Side chains and predicted binding in a minibinder against NMN aminohydrolase

The target is NMN aminohydrolase from Alphaproteobacteria.

Target sequence: MADIEFTRIDRDLVVHAKAVLDLCRGLGLRVVTAESCTGGLVAAVLTEAPGSSETIEGGFVTYSNDAKQSAIGVPEALILAHGAVSEPVARAMAEGALAHSLADVAVAITGIAGPGGGSEAKPVGLVHFAAARRGVVTRHVERLFGDLGRGVIRRRSVEQALDLLAEIARQPLVA

Starting minibinder sequence: MSELERNLYEALREVHRSGEPMDPERAARLLAERAGMSEEAALARVRRFKRRADRYLERRGAQ

All structures and outcomes here are computed predictions, and none has been tested in the laboratory.

Step 1 makes the changes H16→Q + K50→F in the starting binder, our first reference, and the ranking stays about the same. In the reference, loop residue H16 hydrogen-bonds to target N65 and rests against target L80, while K50 in helix 3 touches target A81. The variant cannot be placed reliably on the target, so its contacts are unknown. Neither change is kept.

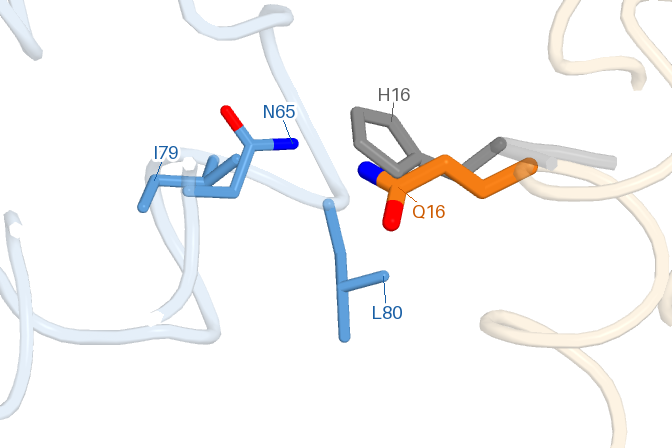
H16→Q near target N65, I79 and L80, with the old side chain in gray, the new one in orange and target residues in blue. Dashes in these pictures mark polar contacts in a single prediction; the text goes by what most predictions agree on, which may be fewer bonds.

Step 2, S18→G + A53→V, ranks higher and becomes the reference. In helix 3, A53 only grazes the target, whereas valine settles against target A77, L78 and A81. Its extra methyl groups plausibly fill a gap over this nonpolar patch. Binder position 18 has no steady contact before or after, but glycine may alter the loop, so neither change earns sole credit.

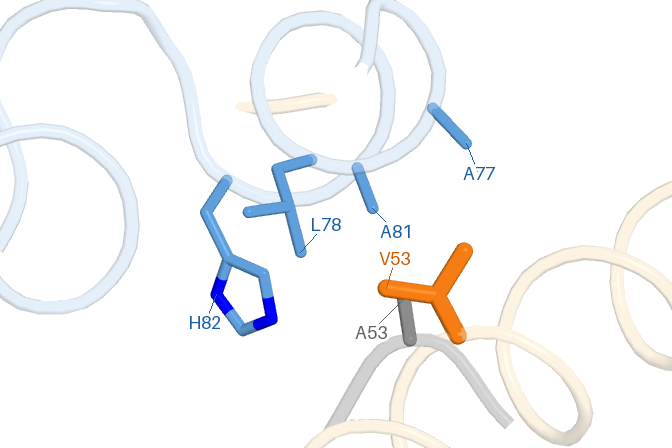
A53→V beside target A77, L78, A81 and H82.

In step 3, H16→Q + Y56→W is predicted to strengthen binding. Q16 trades the histidine's contacts with target N65 and L80 for a hydrogen bond to the backbone of target I79. In helix 3, Y56 has no steady partner, but the larger tryptophan ring reaches target L78, a suitably hydrophobic neighbor. Either change could account for the gain, and both are carried forward.

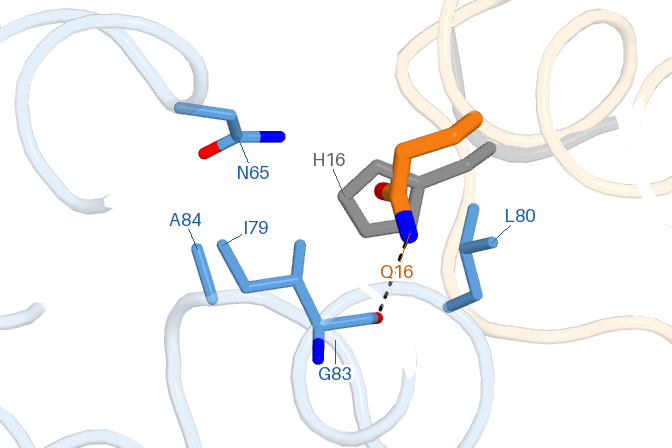
H16→Q with target N65, I79, L80, G83 and A84.

Step 4 tries K50→F + L57→V, and predicted binding is much weaker. In the reference, K50 lies against target A81, and L57 against target L78 and P88. The pair adds bulk at one point on helix 3 and removes it at another, but without a dependable model of the complex the cause is unclear. The reference stands.

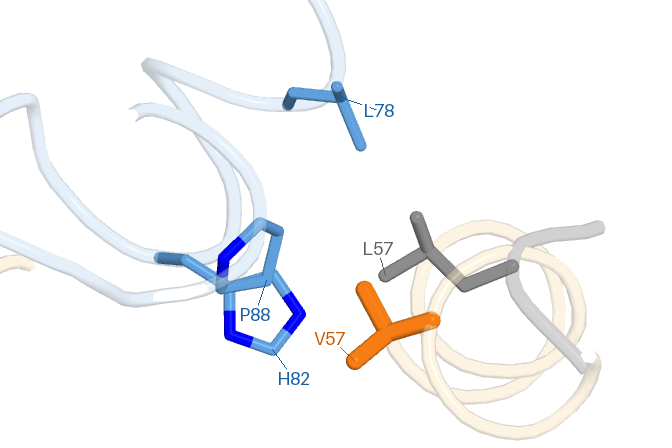
L57→V laid onto the reference pose, near target L78, H82 and P88.

With L57→V + A62→L, step 5 ranks higher, and both changes are kept. The shorter V57 gives up target L78 but retains P88. Near the binder's C-terminus, L62 reaches target P88 and R91, where alanine has no lasting contact. This new packing may offset the trimming at 57. Notice that L57→V has now met opposite outcomes with different partners.

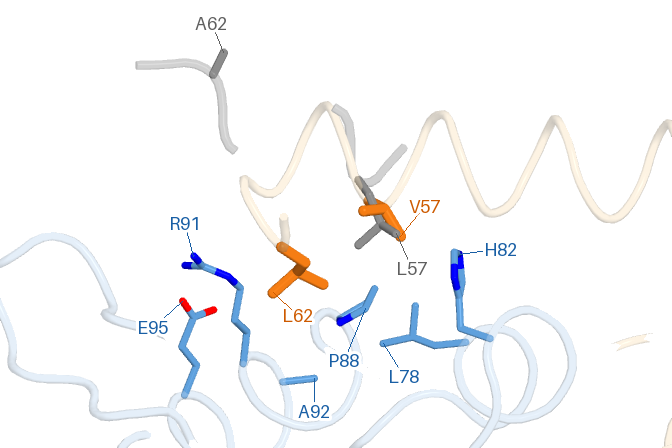
L57→V + A62→L among target L78, H82, P88, R91, A92 and E95.

Step 6 is the single change M22→A, and predicted binding is stronger. The methionine in the binder's loop leans on target A81; alanine instead makes a backbone-to-backbone hydrogen bond with target L80. Binder G19 gains backbone hydrogen bonds to target A84, V85 and K122, although binder P21 loses its contact with target A121, and L62 its recent packing. The smaller side chain probably lets the loop's main chain lie closer to the target. This becomes the reference.

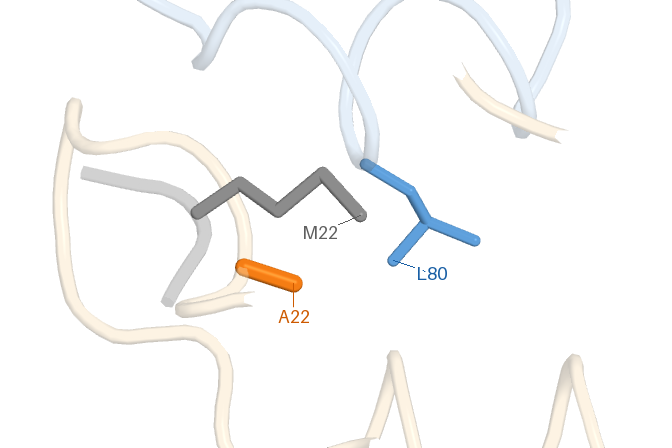
M22→A next to target L80, with the old binder laid onto the new pose.

Step 7 combines E14→A + F49→W + K50→F + E58→R and ranks higher. W49 covers target A77, L80 and A81, as phenylalanine does, and F50 takes over the lysine's contact with target A81. Binder positions 14 and 58 have no steady contacts either way. Elsewhere, W56 gains target P75, while Q16 and G19 lose their hydrogen bonds to target I79 and V85, and V53 leaves target L78. Broader aromatic cover may suit this nonpolar helix face, though no change is isolated. All four are carried forward.

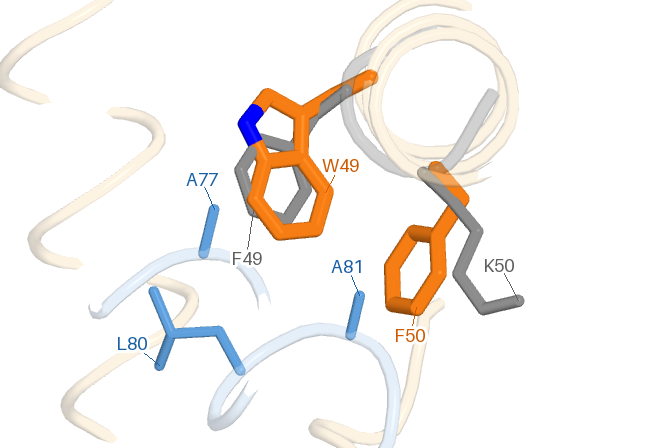
F49→W + K50→F beside target A77, L80 and A81.

In step 8, R13→E + V53→T ranks far lower and is discarded. R13 in helix 1 forms a salt bridge with target E76, and V53 sits on target A77 and A81. The variant's placement is uncertain, but chemistry suggests two problems: glutamate would face a like charge, and threonine would bring a hydroxyl into a nonpolar patch.

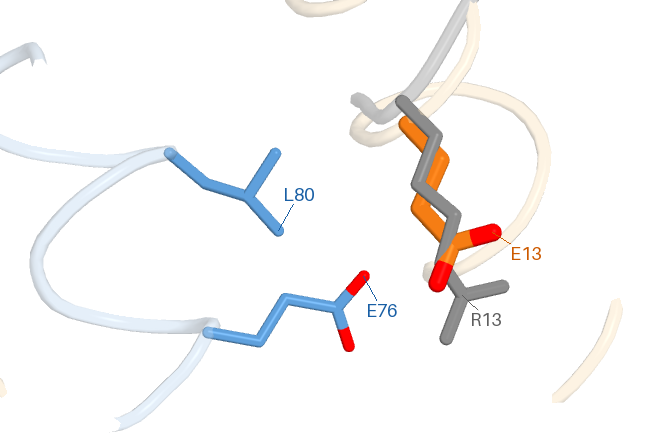
R13→E laid onto the reference pose, near target E76 and L80.

Step 9, D54→A, is predicted to weaken binding. D54 in helix 3 hydrogen-bonds to target H82, while alanine has no side-chain acceptor and makes no steady contact. Because this change comes alone, the lost bond is a likely explanation. The aspartate stays.

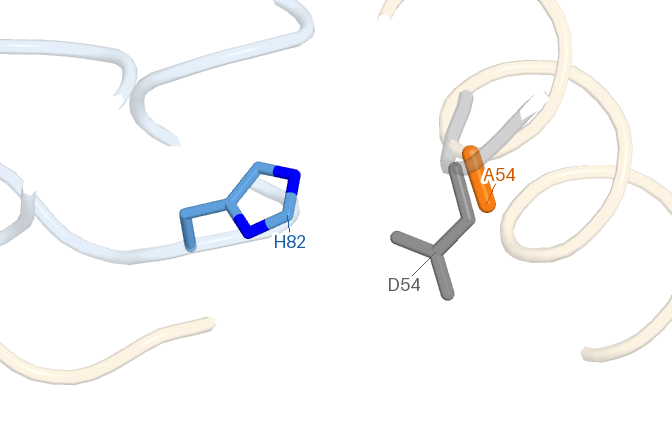
D54→A beside target H82.

Step 10 introduces L12→I + G18→K, and the variant ranks far lower. I12 still touches target L80. K18 preserves the glycine's backbone hydrogen bonds to target N65 and A84, and even adds a bond to the backbone of target Y63. The contacts do not explain the drop. The loop may need glycine's backbone freedom, or helix 1 may tolerate a beta-branched residue poorly. Neither change is kept.

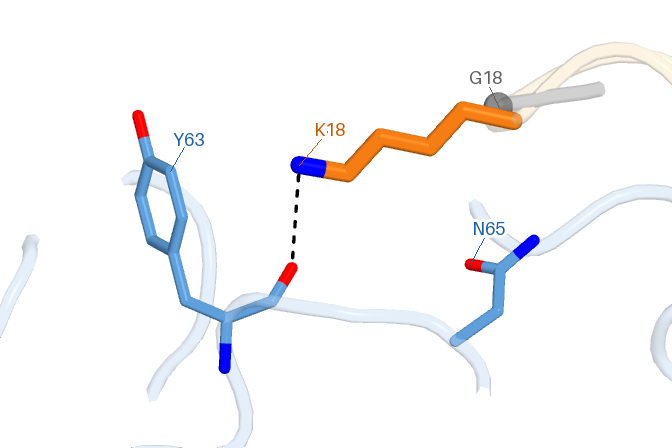
G18→K with target Y63 and N65.

For step 11, V57→I + L62→T leaves predicted binding essentially unchanged. Isoleucine adds target L78 and H82 to the valine's contact with target P88, and binder position 62 has no steady partner with either residue. Additional contacts do not necessarily raise the rank, and the reference remains.

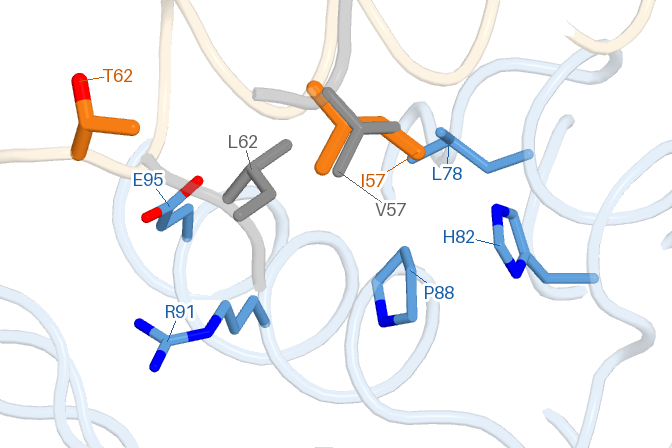
V57→I + L62→T near target L78, H82, P88, R91 and E95.

Step 12 makes the change A22→L, which is predicted to weaken binding greatly. The backbone of A22 hydrogen-bonds to that of target L80, and with leucine no reliable binding arrangement emerges. Alanine has now outranked both methionine and leucine, suggesting that the loop needs a small residue here to approach the target. A22 is retained.

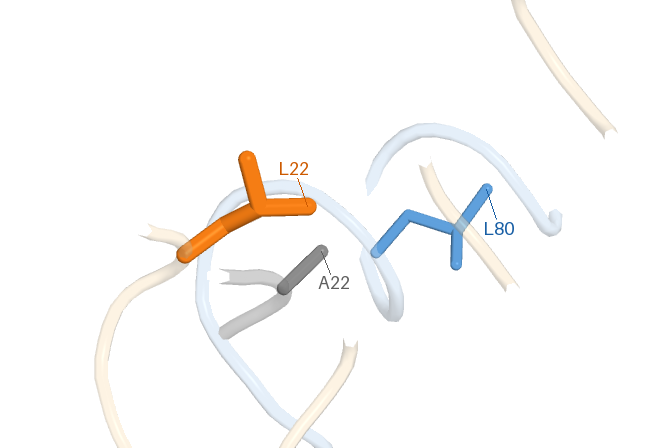
A22→L next to target L80.

Step 13, E20→W + W49→L, ranks far lower and is set aside. In the reference, loop residue E20 hydrogen-bonds to target S119 and lies along target K122, a polar setting suited to a carboxylate. W49 spans target A77, L80 and A81. Disturbing either site could be costly, but the variant's modelled position is too uncertain to tell.

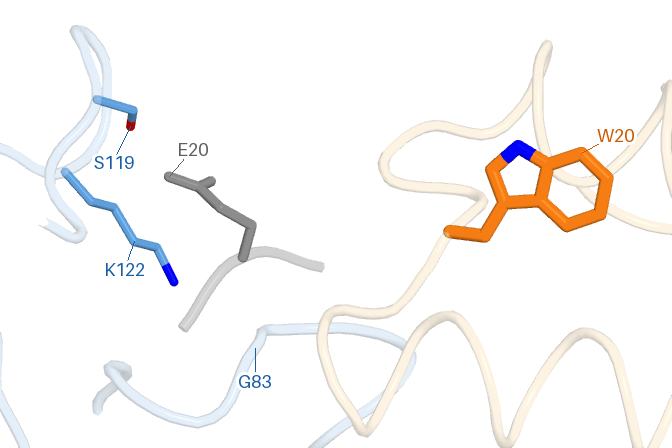
E20→W laid onto the reference pose, near target G83, S119 and K122.

In step 14, L62→A makes no clear difference to the ranking. Neither side chain holds a steady target contact, which fits the loss of the leucine's packing in step 6. The binder's tail appears tolerant in this context, and the reference keeps L62.

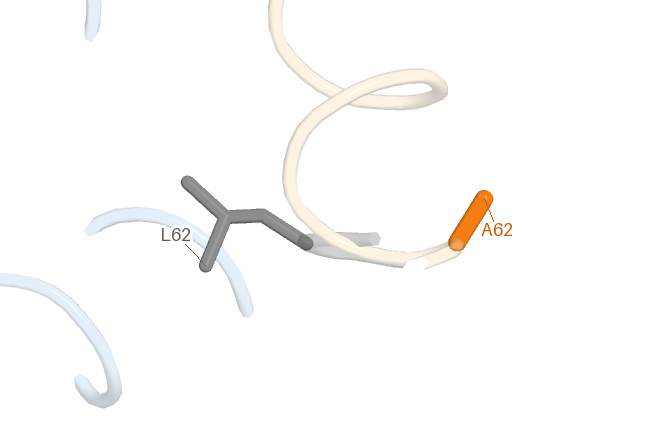
L62→A with the old binder laid onto the new pose and no target residue close enough to draw.

Step 15 pairs Q16→R + R17→Y, and predicted binding is far weaker. In the current reference, Q16 hydrogen-bonds to target N65 and nestles against target I79 and L80; arginine keeps only the L80 contact. Tyrosine loses R17's faint touch on target N65. Binder G18 also loses its bond to N65, and R13 its packing against target E76. Disruption around target N65 is a plausible cause, and both changes are dropped.

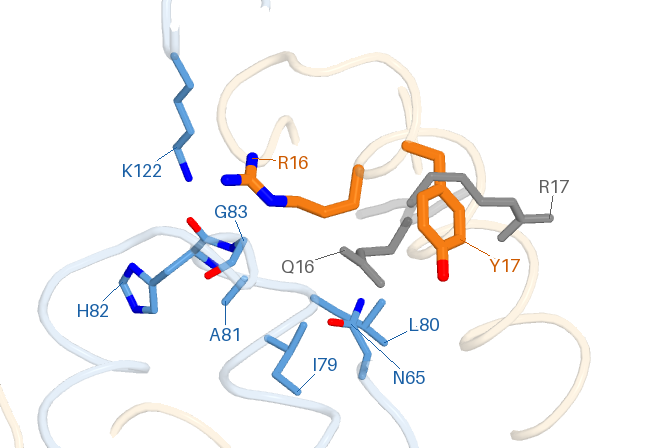
Q16→R + R17→Y among target N65, I79, L80, A81, H82, G83 and K122.

With L12→F + Q16→V, step 16 ranks far lower. Both original residues touch target L80, and Q16 also supplies the hydrogen bond to target N65. Valine's side chain cannot make that bond, and phenylalanine might crowd the site, though there is no trustworthy structure to confirm either idea. The reference is unchanged.

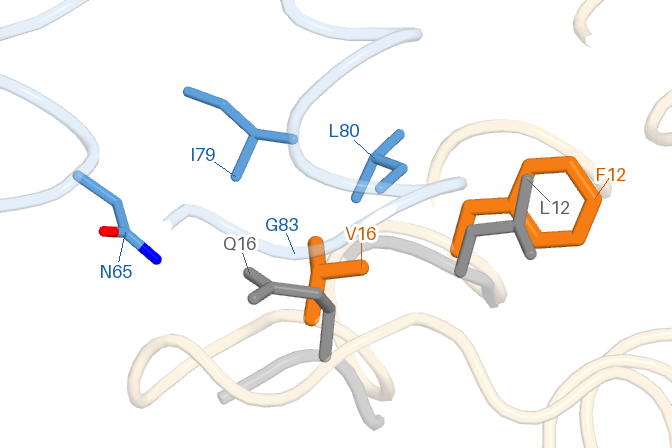
L12→F + Q16→V laid onto the reference pose, near target N65, I79, L80 and G83.

Step 17, E20→D + W49→L, is predicted to weaken binding sharply and is not kept. The variant has no well-defined position on the target. Aspartate preserves the charge but may fall short of target S119 and K122, while leucine offers less surface to target A77, L80 and A81. W49→L is shared with step 13, which makes it a suspect, but binder position 20 changes both times too.

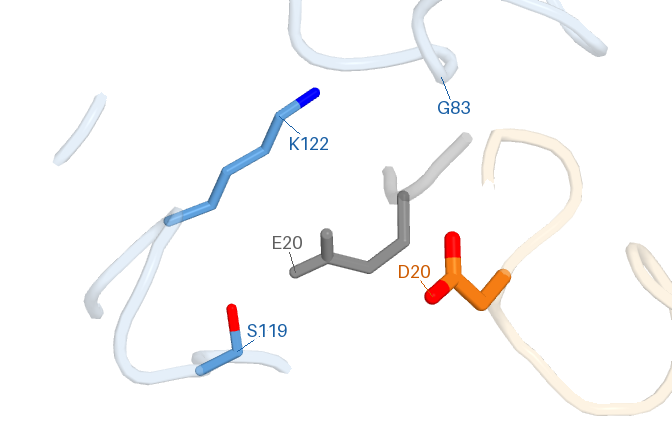
E20→D laid onto the reference pose, near target G83, S119 and K122.

Step 18 tries Q16→L alone, and it ranks far lower. The binder shifts, leaving L16 away from target N65, I79 and L80 and only brushing target D12. Binder G18 and D54 lose their hydrogen bonds to target N65 and H82, and R13 its packing on target E76. Leucine is close to glutamine in size but has no amide, so polar bonding here probably helps hold the binder in place. Q16 stays.

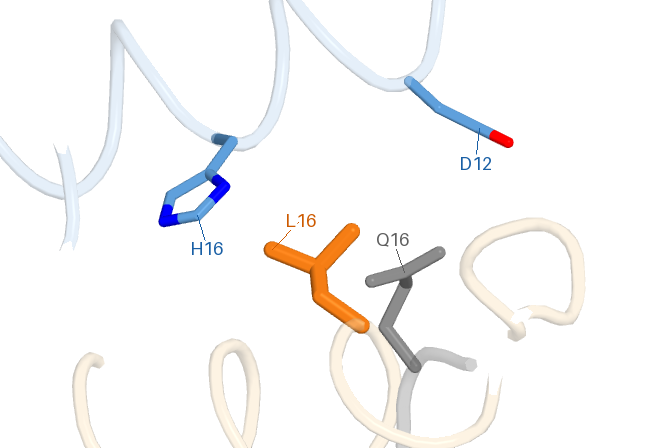
Q16→L near target D12 and target H16, with the old binder laid onto the new pose.

In step 19, V57→I + R60→Y gives weaker predicted binding and is not adopted. I57 touches target L78 as well as P88, but Y60 loses the arginine's salt bridge to target E95 and finds no replacement. Binder Q16 also moves its hydrogen bond from target N65 to the backbone of target I79. Since V57→I belongs to a neutral pair in step 11, the lost salt bridge is the likelier cause.

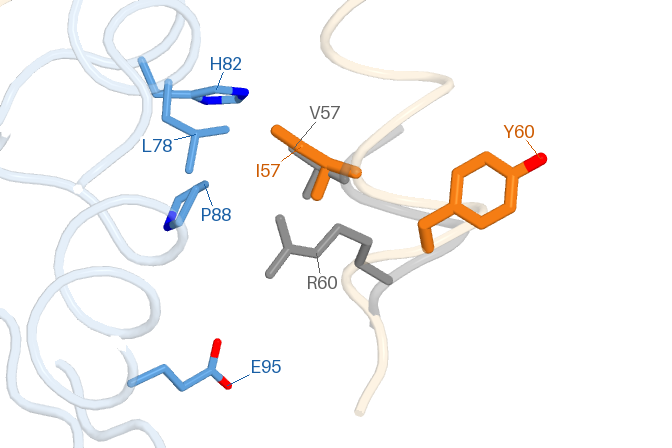
V57→I + R60→Y with target L78, H82, P88 and E95.

The best design overall is the reference from step 7, which ranks far higher than the start. It carries E14→A + H16→Q + S18→G + M22→A + F49→W + K50→F + A53→V + Y56→W + L57→V + E58→R + A62→L.

Final sequence: MSELERNLYEALRAVQRGGEPADPERAARLLAERAGMSEEAALARVRRWFRRVDRWVRRRGLQ

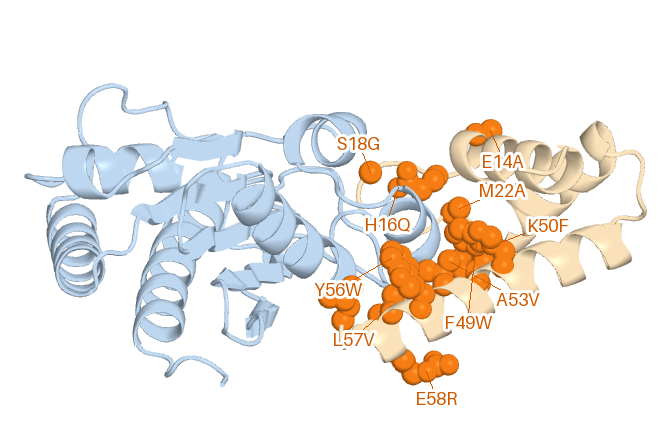
The final complex, with the target in pale blue, the binder in pale orange and side chains that differ from the start as orange spheres.

Against this target, the predictions favor nonpolar cover over the helix bearing A77, L78, L80 and A81. The binder supplies it through Y9 and L12 in helix 1, and through V53 and the aromatic W49, F50 and W56 in helix 3, with V57 on nearby target P88. The helix 3 changes all arrive in combinations, so their individual worth is uncertain. Around this patch, the predictions favor complementary polar groups: arginines at binder positions 13 and 60 for target E76 and E95, and aspartate at 54 for target H82.

In the binder's loop, they favor glutamine at 16 for target N65, glutamate at 20 for target S119 and K122, and small residues at 18, 19 and 22, where the backbone does the bonding. Single changes argue most clearly against leucine at 16 or 22, methionine at 22 and removing the carboxylate at 54. Paired changes also caution against giving up either salt bridge, enlarging G18, shrinking W49 or making position 53 polar.